# Antibody design against an archaeal helix-turn-helix protein

The target, an archaeal helix-turn-helix type 11 domain-containing protein (possibly one domain of it): MLISIKMNVETKLKIFGMINENDLIGLSIRSIMRKSGLPKSTIQDYVRGLENVGKIKRIIRRGKRYYVGSAHYIK

The starting antibody Fv: VH: EVQLVESGGGLIQPGGSLRLSCVVSGFTVSNNLMSWIRQAPGKGLEWVSVIFVAGGTSYADSVKGRFTISRDSSQNTLYLQMNSLRAEDTAVYYCARDADPRNAWGQGTLVTVSS VL: DIQMTQSPSPLSASVGDRVTITCQASQDISSELNWYQQKPGKAPKLLIHDASSLGAGVPSRFSGSGSGTDFTFTISSLQPEDIATYYCQQLYSNSHTFGGGTKVEIK

Binder residues carry HC (heavy chain) or LC (light chain), and target residues have no prefix. Numbering is sequential along each chain. Every structure and outcome here is computed rather than measured.

The site is largely helical and rich in charge. HC T28 and HC N32 hydrogen-bond to E21, while HC V53 rests against K14, M18 and K35. HC D100 forms a salt bridge with K35, LC E32 with R30 and R34, and LC D50 with R34. Each trial mutates the best design so far, called the parent.

## Trial 1: HC A54W

Q: Which word fits the HC A54W variant's predicted binding: stronger or weaker?

A: Weaker, by far. HC A54 touches L38 and makes a backbone hydrogen bond with S36. With tryptophan, no reliable bound arrangement emerges, suggesting that the large ring lacks room.

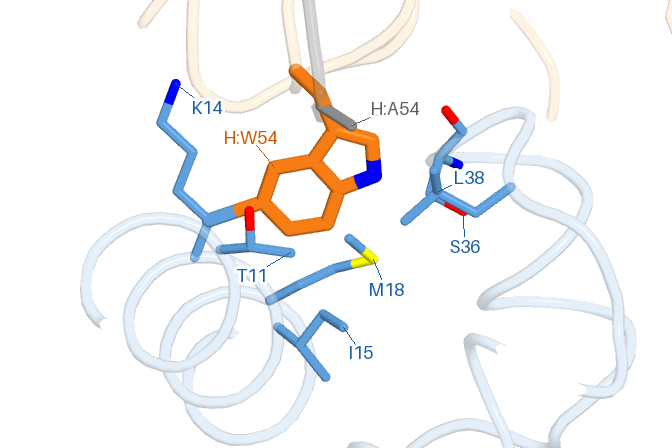
HC A54W is shown with target M18, S36 and L38, with the old side chain gray, the new one orange and target residues blue. Each close-up shows one of several predicted models, with close polar atoms joined by dashes; the text follows the consensus of the predictions, so the two can differ.

## Trial 2: HC R102K

Q: Does HC R102K bring stronger predicted binding than the parent's?

A: No, the two are about equal. Arginine hydrogen-bonds to the E21 backbone and lies against I25, whereas lysine only grazes E21, N22 and D23. HC A99 also loses contact with R34 and K35. These interactions seem dispensable, and the parent stays.

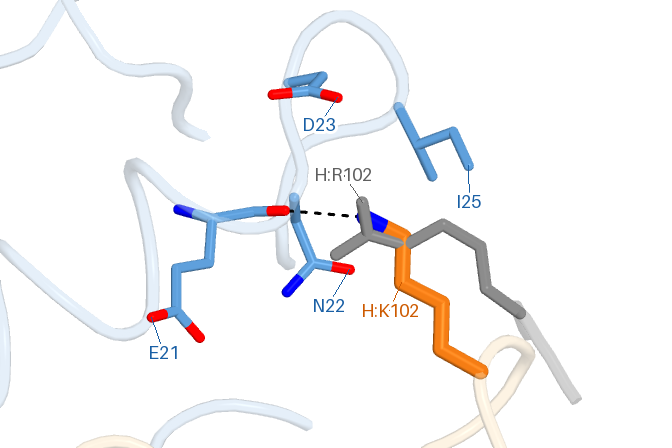
HC R102K is shown with target E21, N22, D23 and I25.

## Trial 3: LC L91Q

Q: If the LC L91Q variant were made, would we expect it to lose grip?

A: No, its predicted grip stays about the same. Leucine only brushes R30 and R34, and glutamine only brushes R34, so neither appears to contribute much. Leucine remains.

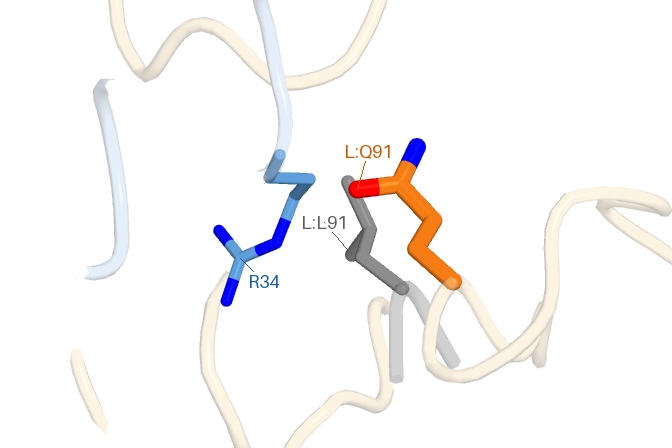
LC L91Q is shown with target R34.

## Trial 4: HC S30D

Q: Stronger or weaker: what is the prediction for HC S30D?

A: Stronger. Serine has no lasting target contact, but aspartate lies against K14 and forms a salt bridge with it. Its negative charge may also ease repulsion between K14 and nearby HC R71. The mutation is carried forward.

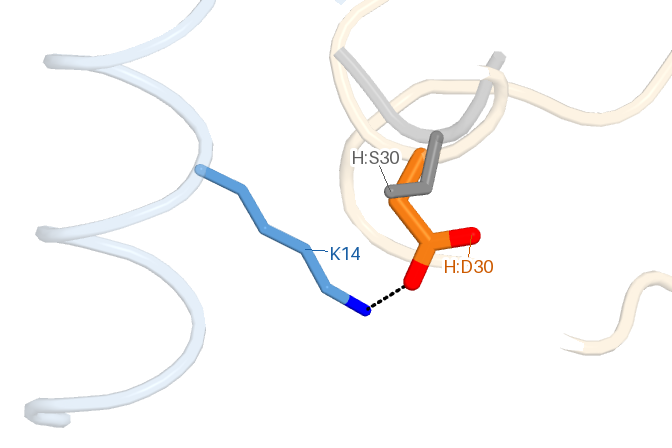
HC S30D is shown with target K14.

## Trial 5: HC P101Y

Q: Does HC P101Y strengthen binding in the model?

A: Yes, stronger binding is predicted. Proline makes no steady contact, while tyrosine hydrogen-bonds to N22 and leans on I25. The surrounding loop changes too: HC R97 gains a salt bridge with E21 and HC D98 with K35, as HC A99 lets go of R34 and K35. The benefit may be partly indirect. This variant becomes the parent.

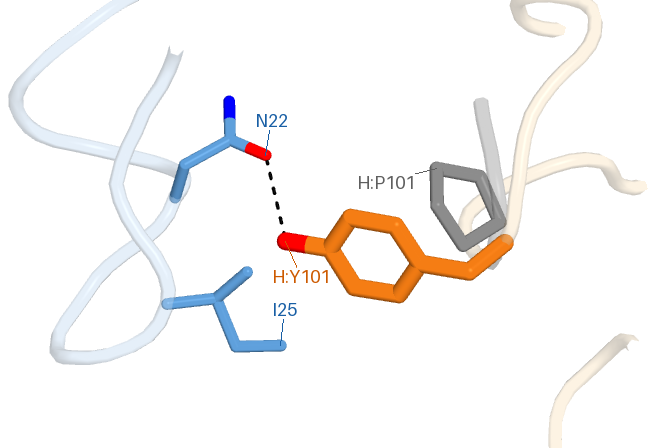
HC P101Y is shown with target N22 and I25.

## Trial 6: LC E32L

Q: Would the LC E32L variant lose grip on the target?

A: Yes, its predicted grip loosens greatly. Glutamate forms a salt bridge with R34, which uncharged leucine scarcely reaches. The bridges from LC D50 to R34 and HC R97 to E21 also vanish. This basic patch appears to need an acidic partner.

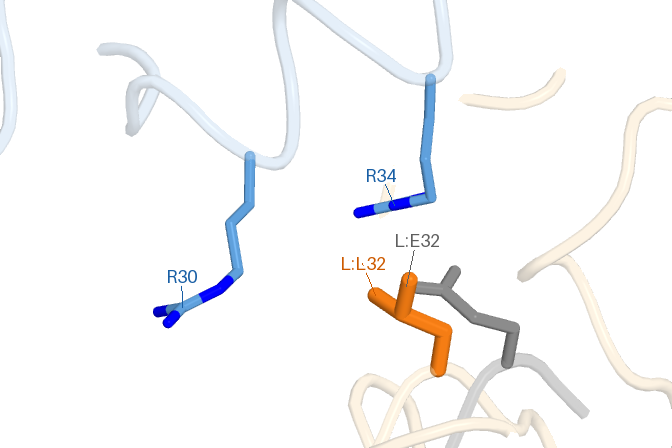
LC E32L is shown with target R30 and R34.

## Trial 7: HC V53I

Q: Pick the word for HC V53I's modelled binding: stronger or weaker?

A: Weaker. Isoleucine keeps valine's contacts with K14, M18 and K35, including the backbone hydrogen bond to K35. Elsewhere, HC R102 loses its bond to the E21 backbone. The extra methyl group may crowd the site, but the contacts offer no clear explanation.

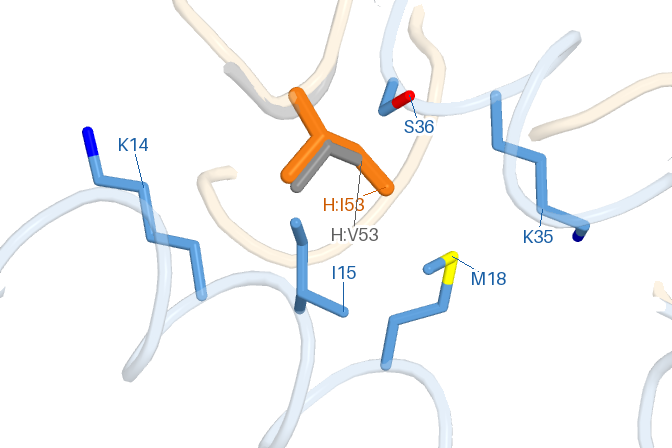
HC V53I is shown with target K14, M18 and K35.

## Trial 8: HC A54I

Q: Does HC A54I bring stronger binding than the parent's?

A: No, predicted binding weakens sharply. Isoleucine touches T11, S36 and L38 but loses alanine's backbone hydrogen bond to S36, and HC D30 no longer nestles against K14. As with tryptophan, bulk probably prevents the backbone's close approach.

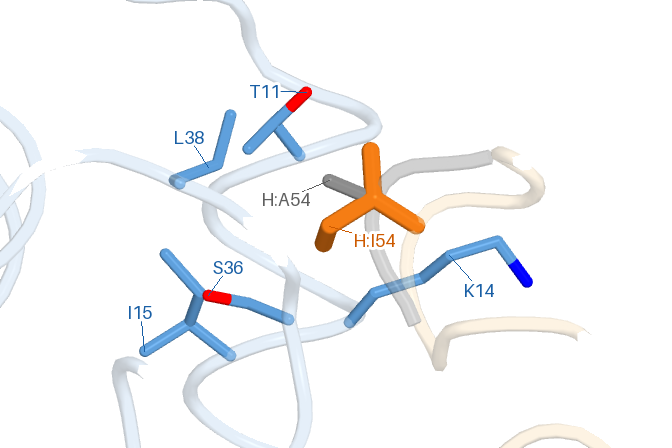
HC A54I is shown with target T11, K14, S36 and L38.

## Trial 9: HC L33I

Q: If HC L33I were made, would the antibody's grip slacken?

A: Yes, a much looser grip is predicted. Leucine lies against K35, while the isoleucine variant cannot be placed on the target with confidence. The side chains are the same size, so branching next to the backbone may be the difficulty.

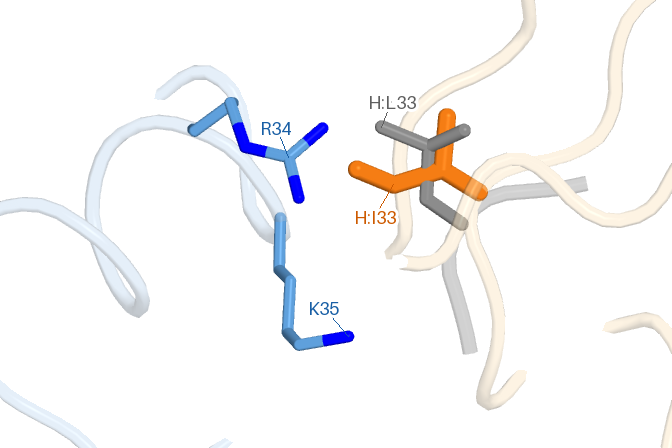
HC L33I is shown with target R34 and K35.

## Trial 10: HC R102S

Q: Is computed binding stronger or weaker with HC R102S?

A: Neither; it is about equal. Serine gives up arginine's hydrogen bonds to N22 and the E21 backbone, and the bridges from HC R97 to E21 and LC D50 to R34 disappear. New contacts may compensate: HC D98 pairs with R34 and makes a backbone hydrogen bond to K35, while HC D100 bonds to S31. The parent stays.

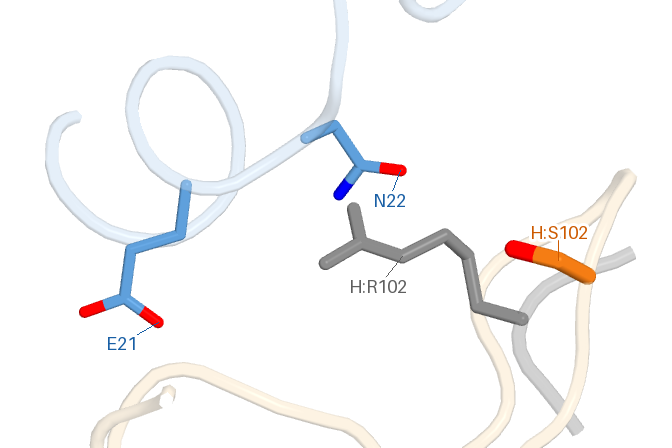
HC R102S is shown with target E21 and N22.

## Trial 11: HC D98K

Q: Does stronger binding result from HC D98K?

A: No, modelled binding is far weaker. Aspartate's salt bridge with K35 gives way to a glancing contact between lysines, which probably repel each other. HC R97 also loses its bridge to E21.

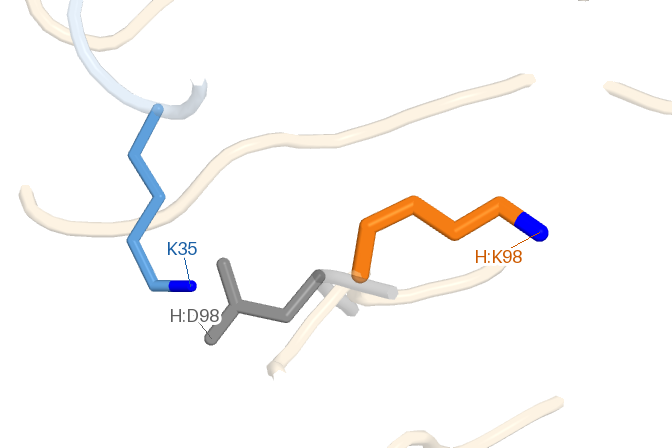
HC D98K is shown with target K35.

## Trial 12: HC Y101F

Q: Would HC Y101F loosen the antibody's hold?

A: No, the predicted hold is about the same. Phenylalanine keeps the I25 contact but cannot make tyrosine's hydrogen bond to N22, and HC R102 loses its bond to the E21 backbone. The ring seems to matter more than the hydroxyl. Tyrosine is retained.

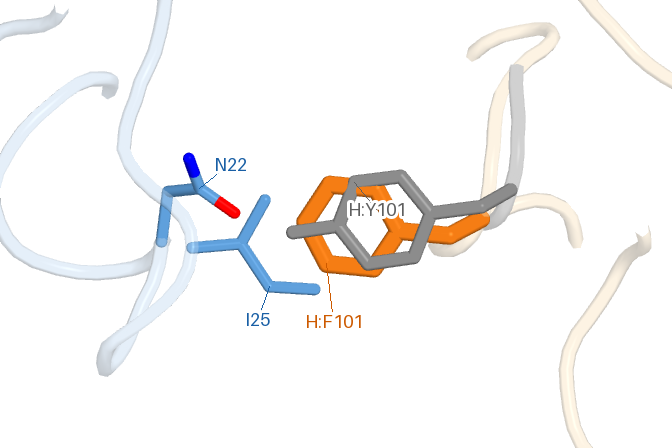
HC Y101F is shown with target N22 and I25.

## Trial 13: HC D98S

Q: Which describes predicted binding with HC D98S: stronger or weaker?

A: Weaker. Serine loses the K35 salt bridge, and HC R97 parts from E21, although LC E32 gains contact with R30. Removing the negative charge costs less than reversing it, which suggests that electrostatics matter here.

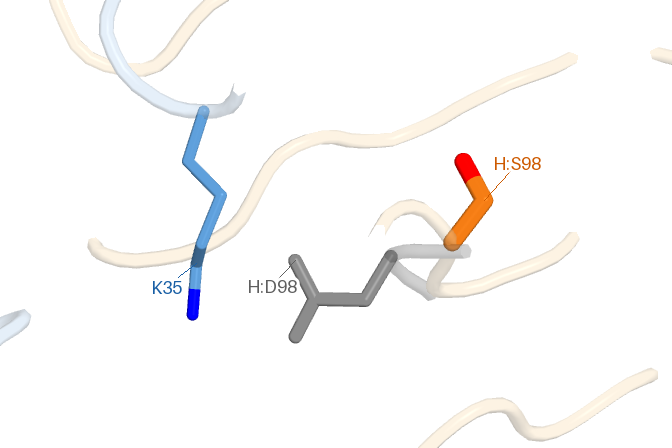
HC D98S is shown with target K35.

## Trial 14: HC V53Y

Q: Does HC V53Y improve on the parent's binding?

A: No, predicted binding is much weaker. Valine fits among K14, M18 and K35, but with tyrosine the model finds no dependable binding position. The ring is probably too large for that space.

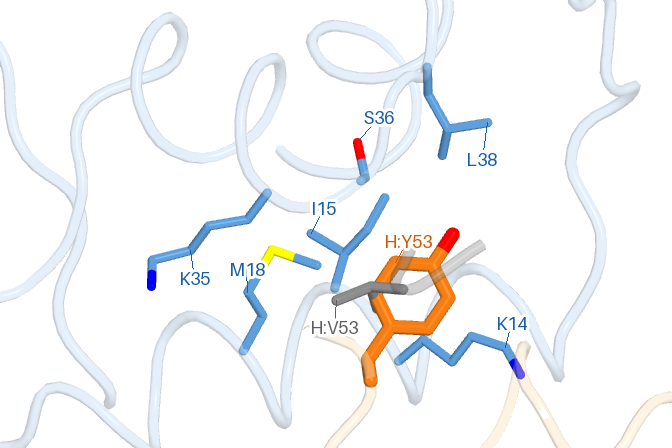
HC V53Y is shown with target K14, M18 and K35.

## Trial 15: HC R97K

Q: If the HC R97K variant were made, would it lose grip?

A: No, its expected grip is about unchanged. Arginine forms a salt bridge with E21, while lysine has no persistent target contact. That bridge seems expendable, perhaps because E21 has other partners. The parent stays.

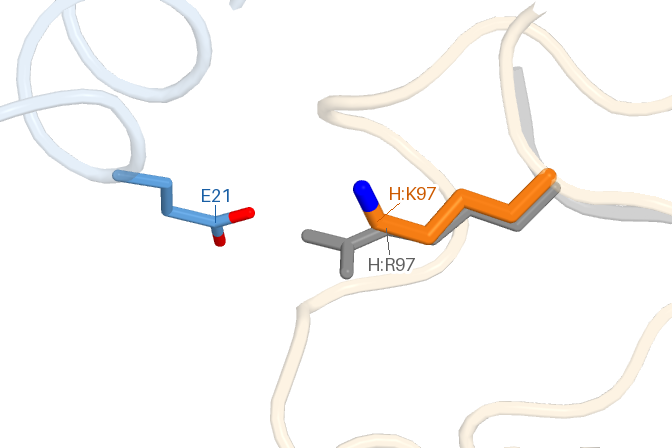
HC R97K is shown with target E21.

## Trial 16: HC V53T

Q: Stronger or weaker: how is binding predicted to change with HC V53T?

A: Weaker. Threonine keeps the M18 contact and the backbone bond to K35, but loses valine's packing against K14 and K35. The shapes are similar, so a hydroxyl probably suits the lysines' hydrocarbon stems less well than a methyl group does.

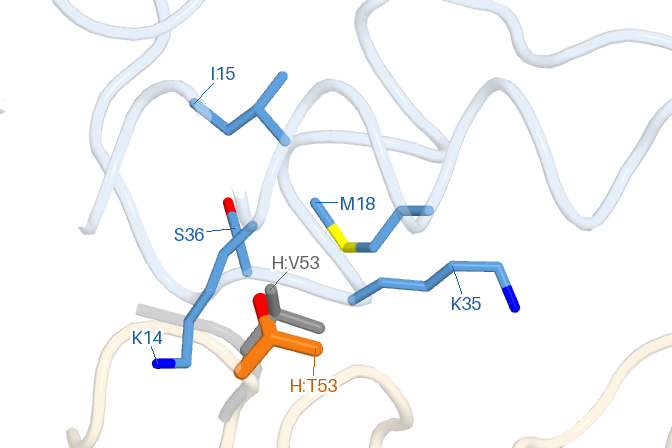
HC V53T is shown with target K14, M18 and K35.

## Trial 17: HC N31P

Q: Does HC N31P bring about stronger binding?

A: No, computed binding weakens greatly. Asparagine touches G17 and hydrogen-bonds to E21. Proline touches K14 and G17 but drops that bond, and HC T28 loses its backbone bond to E21. Proline's rigid ring and missing amide hydrogen may disturb the loop.

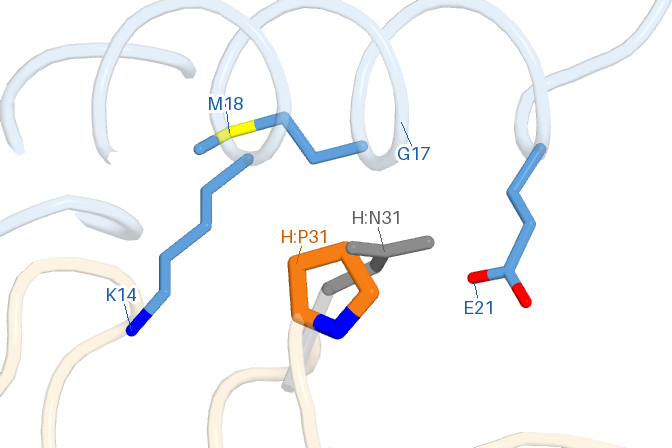
HC N31P is shown with target K14, G17 and E21.

## Trial 18: HC N31Y

Q: Would the HC N31Y variant lose grip on the target?

A: No, its predicted grip tightens. Tyrosine also gives up asparagine's hydrogen bond, but spreads across K14, G17 and E21, while HC R102 replaces HC R97 as E21's salt-bridge partner. Lacking a side chain, G17 probably leaves room on the helix for a flat ring. The mutation is kept.

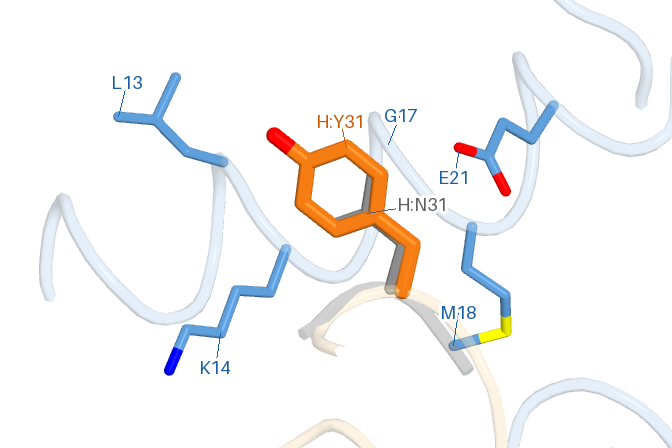
HC N31Y is shown with target K14, G17 and E21.

## What this target wants from a binder

The best design combines HC S30D, HC P101Y and HC N31Y, and is predicted to bind far better than the start, with a confidently modelled interface.

Its sequence: VH: EVQLVESGGGLIQPGGSLRLSCVVSGFTVDYNLMSWIRQAPGKGLEWVSVIFVAGGTSYADSVKGRFTISRDSSQNTLYLQMNSLRAEDTAVYYCARDADYRNAWGQGTLVTVSS VL: DIQMTQSPSPLSASVGDRVTITCQASQDISSELNWYQQKPGKAPKLLIHDASSLGAGVPSRFSGSGSGTDFTFTISSLQPEDIATYYCQQLYSNSHTFGGGTKVEIK

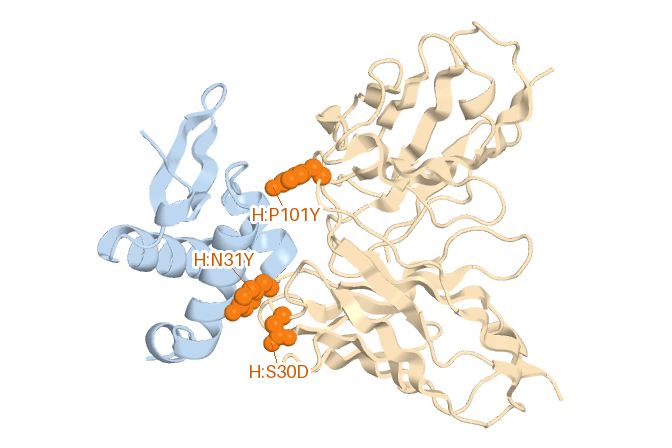
The final complex is shown with the target pale blue, the binder pale orange and the HC D30, HC Y31 and HC Y101 side chains as orange spheres.

The predictions favor acidic side chains facing the target's basic ones: HC D30 at K14, HC D98 at K35, and LC E32 at R30 and R34. HC D100 and LC D50 follow the same pattern, though neither is tested by mutation. Aromatic rings are favored at HC 31, over G17, and at HC 101, against I25.

Where the fit appears tight, the predictions prefer leucine at HC 33, compact nonpolar valine at HC 53 and small alanine at HC 54, with backbone bonds to K35 and S36 intact. HC 97, HC 102 and LC 91 tolerate the substitutions tried. The changes to avoid, by these predictions, are extra bulk at HC 53 or HC 54, polar threonine at HC 53, isoleucine at HC 33, proline at HC 31, and loss of negative charge at HC 98 or LC 32.